The target is an SGNH hydrolase-type esterase domain-containing protein from the Terrabacteria group.

Target sequence: MKKVLLLGDSIRMGYDEYVRDLLKDKCEVYYDDKDNGRFAAYTLWQANQLFRKHGKFDVVHWNNGYWDMNIEAPMTEAIHPIVEYIHFFKRIIGEIRNNGAAIIFATTTPVLSSGYSLDNTGTAVHIQFNNDWVVHYNETAKRVAAEESITVNDLYELMLQDKSYYKCEDGLHLTEEGYRLCAEQAAKLILEKL

Starting minibinder sequence: MASDKLRASQNVKLDGEDATLTVEYDLKTNEAVIYINGEKIEYPNYIYFFLDPNRKRAYAIFEDPDGEKFIVHAYIKDGKLKMIVRPDF

Predicted structure:
């Protein structure tokens, strides 16, 4: 049976089970259900670990964006400024190709807020969001994807259609309906590559 | 402390208990070391460690004894080592 890998941040973690359910009779769907893909450099490391563990995949569906572009005070720049994002983006493409899998890149979904604060480690951290950064990183990612002939799953455009797909607290994470719709579009594109 | 090594410490909660997390960054070797309450953390007590020598940054994912993960970002600002500790979300 064909093998599919899902990589990505908490958005992937929100839709990954729905994708597995939609494809249960078509392919085996793999993902780390306990480990966030985070920023691109980490996703590259995680991908290599999963390739070593599970061998060759037929399709890899992946996203990176939020962790790369967001600014975590008191830091004054992104974890991966756009040049570094491109660098790791291309390295992830290369590692997936070395595995022999077809590639689908999912764009980063809109953010509807300017950020939020984390305080459950005893240390307050404020994470700044900006949808202009999401648009900029997505435009750059889509340009590289086009140059590399990589299929794009435009989840940004999908989630932009209705604010009701969003939980109201952080303006970033989706409702279950939002995740289900992301999974349906992902599953469709994955089946086209199998 | 030697001019080639920078340190930052921060109080954190590990398994519900207060602890001191310290990062030491060696400017000469571009290596970072993490301490909990003065004890050096070695594999397998962390999952991932990434150095960015161009920007003098280190990233680590540390797992506490209960399996809870958090991220340590260490960076240099104004000649001083700073760090951010956040939950894994």
């Amino acid at each position: 049976m064909k093998k599919v890998l899902l990589l990505g941040d908490s958005i992937r973690m929100g839709y990954d089970e729905y994708v597995r359910d939609l494809l249960k009779d078509k392919c085996e769907v793999y993902y780390d259900d306990k480990d966030n893909g985070r920023f691109a450099a980490y996703t590259l490391w995680q991908a290599n670990q999963l390739f070593r563990k599970h061998g060759k995949f037929d399709v890899v569906h992946w996203n990176n964006g939020y962790w790369d572009m967001n600014i975590e005070a008191p830091m004054t720049e992104a974890i991966h400024p756009i040049v570094e994002y491109i660098h790791f983006f291309k390295r992830i493409i290369g590692e997936i190709r070395n595995n022999g899998a077809a590639i689908i890149f999912a764009t980063t979904t809109p953010v509807l807020s300017s950020g939020y604060s984390l305080d459950n480690t005893g240390t307050a951290v404020h994470i700044q969001f900006n949808n202009d950064w999401v648009v900029h990183y997505n435009e750059t990612a889509k340009r590289v994807a086009a140059e590399e002939s990589i299929t794009v799953n435009d989840l940004y455009e999908l989630m932009l259609q209705d604010k009701s797909y969003y939980k109201c607290e952080d303006g970033l994470h989706l409702t279950e309906e939002g995740y289900r719709l992301c999974a349906e579009q992902a599953a469709k594109l994955i089946l086209e590559k199998l | 402390m030697a001019s080639d090594k920078l340190r930052a410490s921060q109080n954190v909660k590990l398994d519900g208990e207060d602890a001191t997390l310290t990062v030491e960054y060696d400017l000469k070797t571009n290596e970072a070391v993490i301490y909990i309450n003065g004890e050096k953390i070695e594999y397998p007590n962390y999952i991932y460690f990434f150095l960015d020598p161009n920007r003098k940054r280190a990233y680590a994912i540390f797992e506490d004894p209960d399996g809870e993960k958090f991220i340590v970002h260490a960076y240099i600002k104004d000649g001083k080592l700073k760090m951010i500790v956040r939950p894994d979300f």

Every structure and effect described here comes from a computed prediction rather than a measurement.

## Position 11

What does p.Asn11Arg do in the binder's first strand? The calculation is indifferent, and the starting design remains the current lead. Asn11 only grazes target Thr121 and Thr123, and arginine finds no lasting partner.

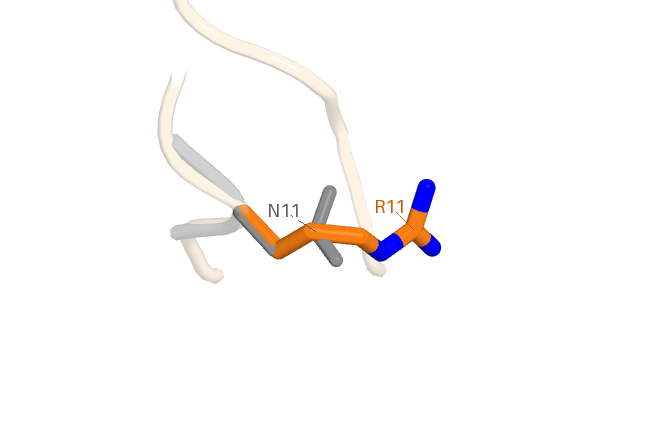
Close-up of p.Asn11Arg, with the old binder laid onto the new pose and no target residue near enough to draw (in close-ups, old side chains are gray, new ones orange and target residues blue). Throughout, dashed lines are the polar contacts of just the one model drawn; the text follows the consensus of the predictions, so the two can differ.

## Position 71

How does p.Ile71Phe fare in strand 6? It is a predicted gain and becomes the current lead. Isoleucine rests against target Arg38 and Trp67, whereas phenylalanine keeps Trp67 and reaches Phe39, Glu72 and Ile79. The larger ring probably fills this mostly hydrophobic patch better.

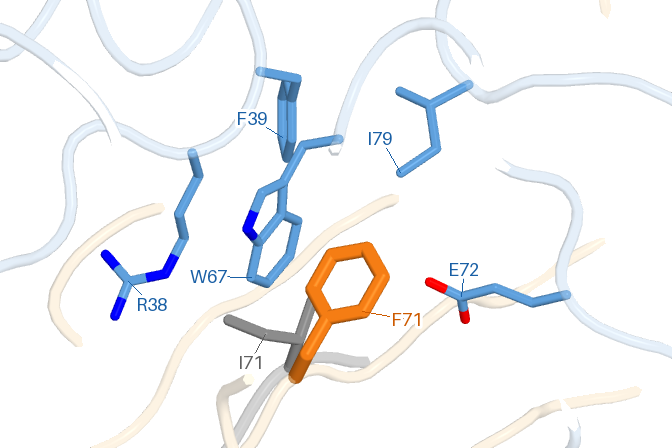
p.Ile71Phe with target Arg38, Phe39, Trp67, Glu72 and Ile79.

## Positions 55 and 59

What comes of pairing p.Arg55Lys with p.Tyr59Phe? The candidate scores below the current lead. In a binder loop, Arg55 forms salt bridges with target Glu77 and Glu84, hydrogen-bonds to the backbone of Ala78 and Ile79, and touches Pro81. Lysine keeps only the Glu77 bridge, while either ring at binder position 59 meets target Phe39 and Ile79. Losing arginine's branched hydrogen-bonding group is the likelier cause, though neither mutation is tested alone.

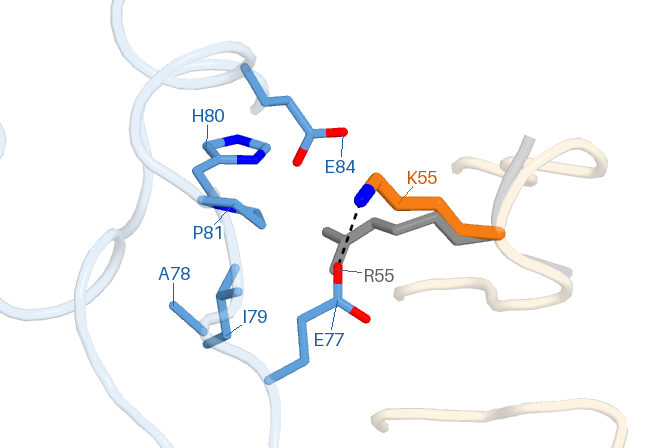
p.Arg55Lys beside target residues Glu77 to Pro81 and Glu84.

## Positions 86 and 88

And p.Arg86Tyr with p.Asp88Pro, near the binder's C-terminus? The predicted loss is large, and the candidate cannot be placed reliably on the target. In the current lead, Arg86 pairs with target Glu72 and lies along Trp67, Leu118, Val125 and Ile127, while binder Asp88 pairs with target Arg38. Removing both salt bridges may explain the loss.

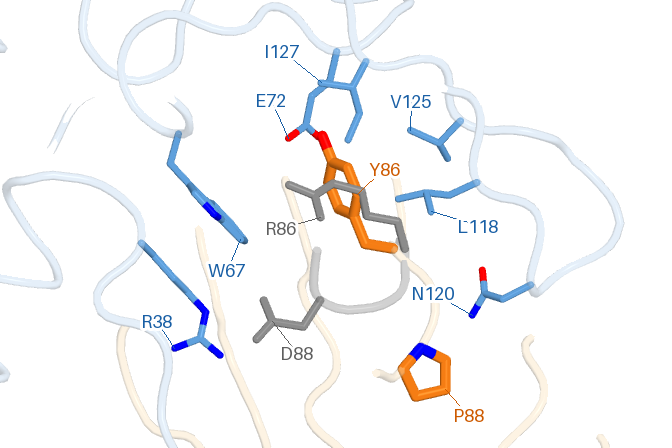
p.Arg86Tyr and p.Asp88Pro laid onto the earlier pose, with target Arg38, Trp67, Glu72 and Asn120 among the neighbors.

## Positions 77 and 87

Do p.Lys77Ile and p.Pro87Leu make a difference? Together they are favored by the calculation and are carried forward. Neither residue at binder position 77 holds a steady contact here. Leu87 touches target Asn120, as proline did, but adds a backbone hydrogen bond to it, and binder Val85 gains one to target Thr121. Replacing proline frees a backbone NH, which may help, though the credit belongs to the pair.

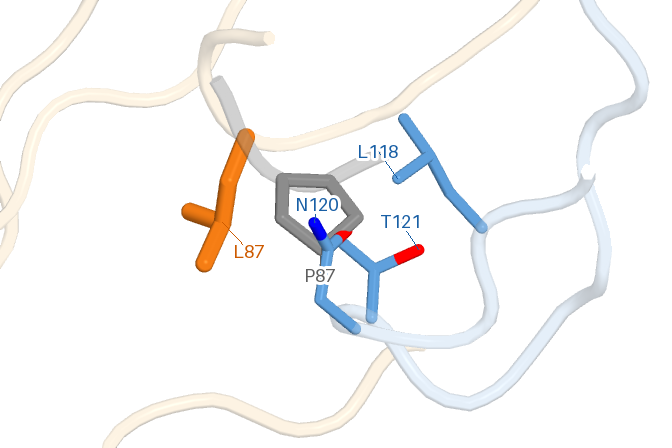
p.Pro87Leu with target Leu118, Asn120 and Thr121.

## Position 71 again

What happens with the reversion p.Phe71Ile? It comes out far behind in the prediction, so phenylalanine stays. Isoleucine retains target Trp67 but loses Phe39 and Ile79, and the backbone hydrogen bond between binder Lys13 and target Thr121 disappears. This supports the idea that the patch needs the ring's reach.

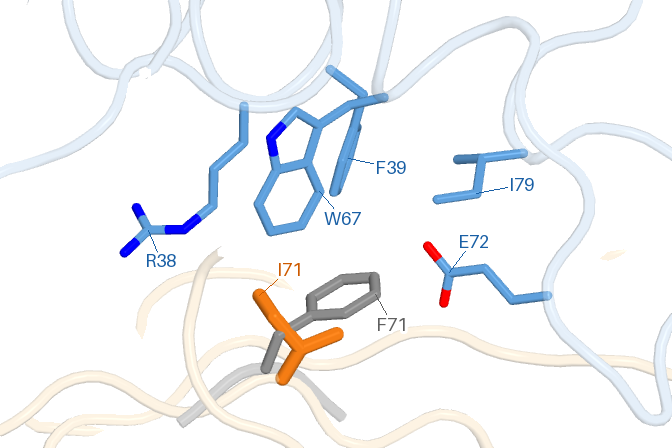
p.Phe71Ile with target Arg38, Phe39, Trp67, Glu72 and Ile79.

## Position 49

Does p.Phe49Met matter in strand 4? It is predicted to be harmless but no help, and is not kept. Neither side chain engages the target consistently.

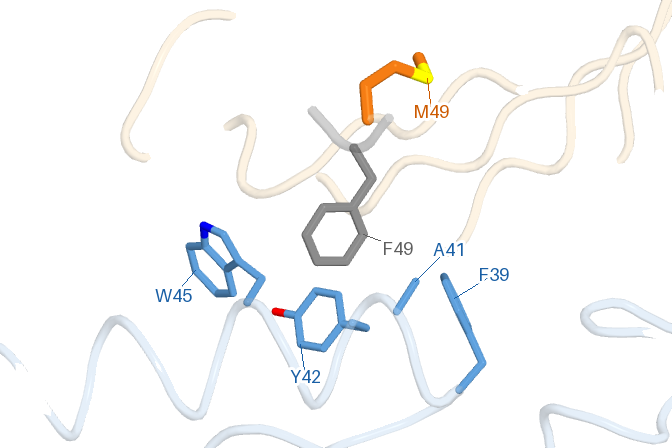
p.Phe49Met with target Phe39, Ala41, Tyr42 and Trp45.

## Position 73

What is the effect of p.His73Asn in strand 6? It scores above the current lead and replaces it. Histidine leans on target Met75, while the smaller asparagine only brushes Met75 and Ile79. These contacts do not explain the gain.

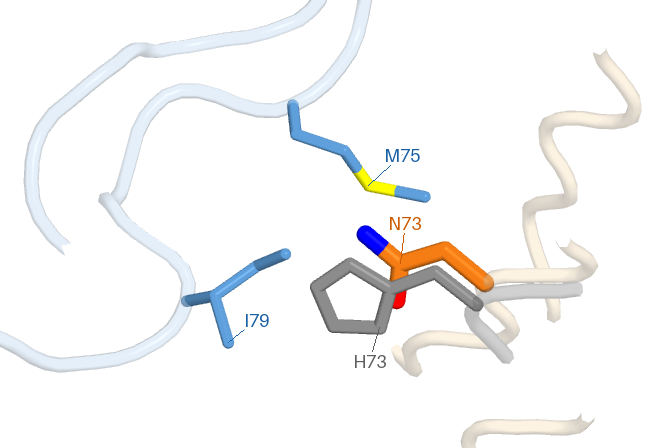
p.His73Asn with target Met75 and Ile79.

## Position 69

How does the same strand take p.Lys69Asn? It is strongly disfavored by the calculation and is dropped. Lysine lies against target Asp35, whereas asparagine makes only glancing contact with Lys34 and Arg38. Binder Phe89 also shifts away from target Tyr116, Leu118 and Asp170. A long, positive side chain plausibly suits the acidic Asp35.

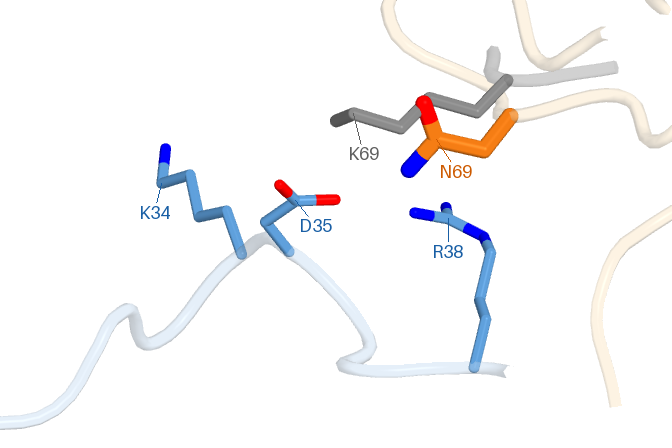
p.Lys69Asn with target Lys34, Asp35 and Arg38.

## Positions 48, 50, 75 and 88

What if p.Tyr48Phe, p.Phe50Tyr, p.Tyr75Gln and p.Asp88Pro arrive together? The set is predicted to be helpful and becomes the current lead. Binder positions 48 and 50 had no steady contacts in the preceding lead. Now Phe48 nestles among target Phe39, Ala41, Tyr42 and Trp45, a surface suited to a nonpolar ring. Tyr50 touches target Phe88, and its hydroxyl can account for a new hydrogen bond to Glu84.

Binder Gln75 keeps tyrosine's contact with target Met75. Pro88 gives up the salt bridge to target Arg38 but stays against Trp67 and adds a backbone hydrogen bond to Asn120. No single mutation can be credited, but proline's acceptability here points toward p.Arg86Tyr as the cause of the earlier pair's loss.

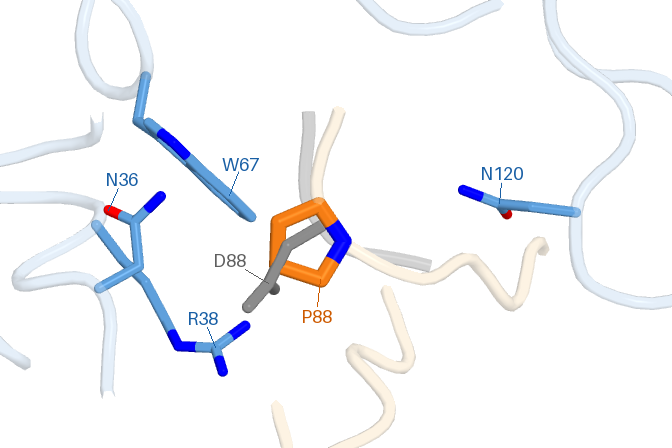
p.Asp88Pro with target Asn36, Arg38, Trp67 and Asn120.

## Position 69 again

Does p.Lys69Asn behave differently in this background? It is again a predicted loss, though a smaller one, and lysine stays. Asparagine now hydrogen-bonds to target Asp35, but binder Arg57 loses its bonds to target Ile79 and Glu84. A neutral hydrogen bond seems not to replace lysine's length and charge.

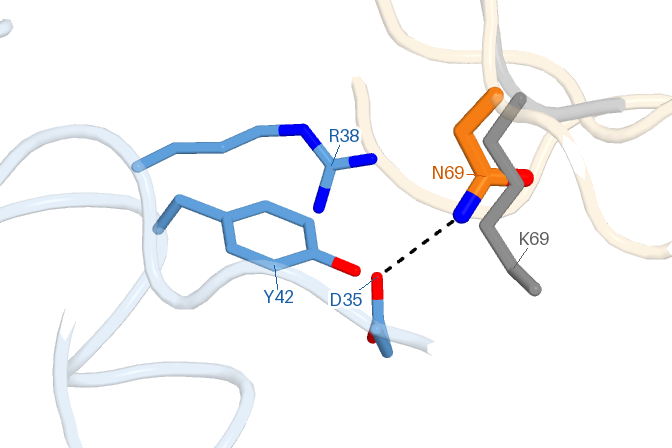
p.Lys69Asn with target Asp35, Arg38 and Tyr42.

## Positions 48, 61, 75 and 86

How do p.Phe48Met, p.Ile61Tyr, p.Gln75Asn and p.Arg86Phe fare as a group? They score far below the current lead, with no trustworthy placement on the target. The candidate removes the ring at binder position 48, enlarges position 61 where isoleucine fits against target Arg38, Phe39 and Tyr42, and shortens position 75 beside target Met75. It also removes the charge that pairs with target Glu72. Both candidates lacking Arg86 fare badly, which suggests it matters, although each carries other mutations.

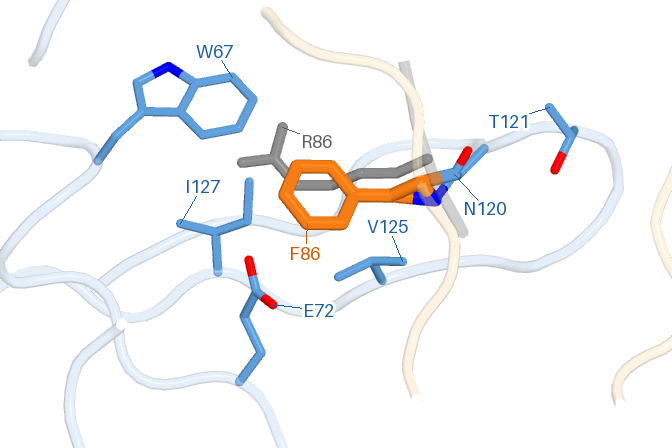
p.Arg86Phe with target Trp67, Glu72, Asn120, Thr121, Val125 and Ile127.

## Position 84

What does p.Ile84Val change in strand 7? It comes out about level in the prediction, and isoleucine is retained. Valine, one carbon smaller, loses target Glu72 but keeps Val125, which appears to be enough.

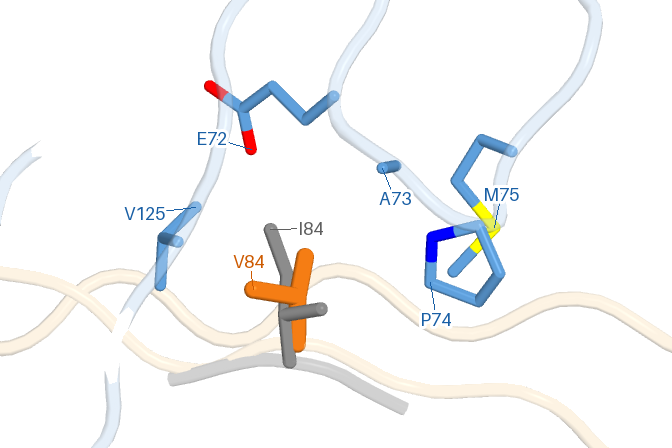
p.Ile84Val with target Glu72 to Met75 and Val125.

## Position 52

What follows from the charge reversal p.Asp52Arg in strand 4? It is predicted to be harmful and is set aside. Asp52 sits near the like-charged target Glu84, yet arginine forms no lasting contact in its place. Binder Tyr50 also loses its hydrogen bond to Glu84, which may outweigh any relief of repulsion.

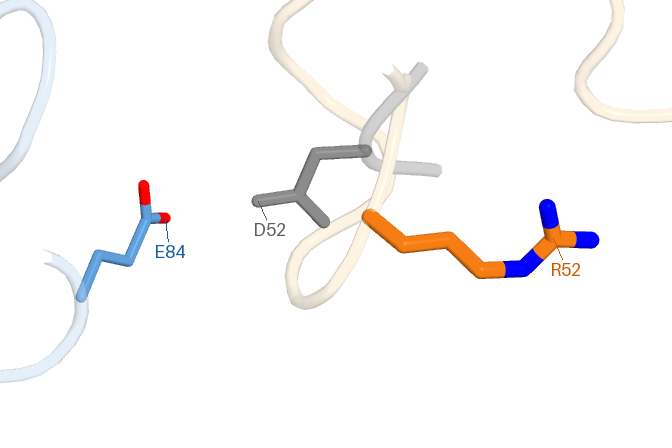
p.Asp52Arg with target Glu84.

## Position 73 again

Where does p.Asn73Leu leave the design? It comes out behind in the prediction, so asparagine stays. In the current lead, Asn73 touches target Met75 and hydrogen-bonds to Glu72. Leucine keeps only Met75, and binder Phe48 loses target Phe39 and Tyr42. With histidine also behind asparagine, a small polar side chain seems to fit best.

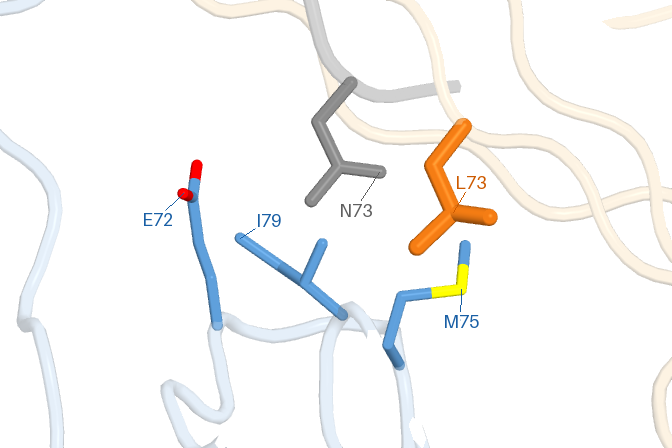
p.Asn73Leu with target Glu72, Met75 and Ile79.

## What the target wants

The best design carries p.Tyr48Phe, p.Phe50Tyr, p.Ile71Phe, p.His73Asn, p.Tyr75Gln, p.Lys77Ile, p.Pro87Leu and p.Asp88Pro. It scores far above the start, with a confidently predicted interface.

Final sequence: MASDKLRASQNVKLDGEDATLTVEYDLKTNEAVIYINGEKIEYPNYIFFYLDPNRKRAYAIFEDPDGEKFFVNAQIIDGKLKMIVRLPF

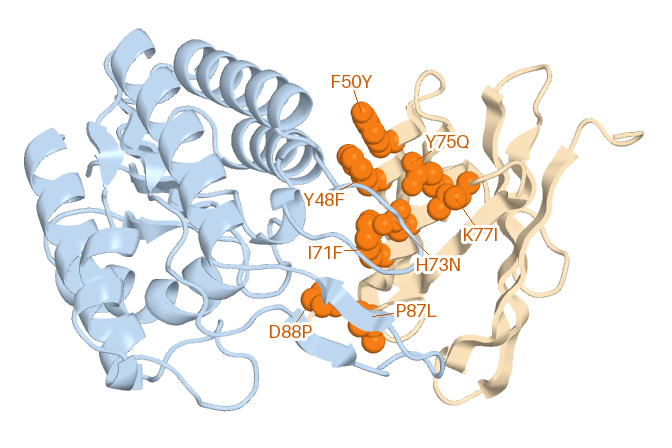
The final complex, with the target pale blue, the binder pale orange and side chains that differ from the start as orange spheres.

The predictions favor aromatic rings against the target's hydrophobic patches. Binder Phe71, spanning target Phe39, Trp67 and Ile79, has the clearest support. Phe48 against target Tyr42 and Trp45, and Tyr50 against target Glu84 and Phe88, are favored as part of a group.

They also favor long, positive side chains near target acids: Lys69 by Asp35 and, less certainly, Arg86 by Glu72. Arg55 seems worth keeping, although in the final model it is Arg57 that pairs with target Glu84. Binder position 73 does best with the small, polar asparagine. Backbone hydrogen bonds from binder positions 13, 85, 87 and 88 hold target Asn120 and Thr121, while positions 11, 49 and 84 tolerate the swaps tried.

The calculations argue against isoleucine at binder position 71, asparagine at 69, leucine at 73, arginine at 52 and, tentatively, an aromatic ring at 86.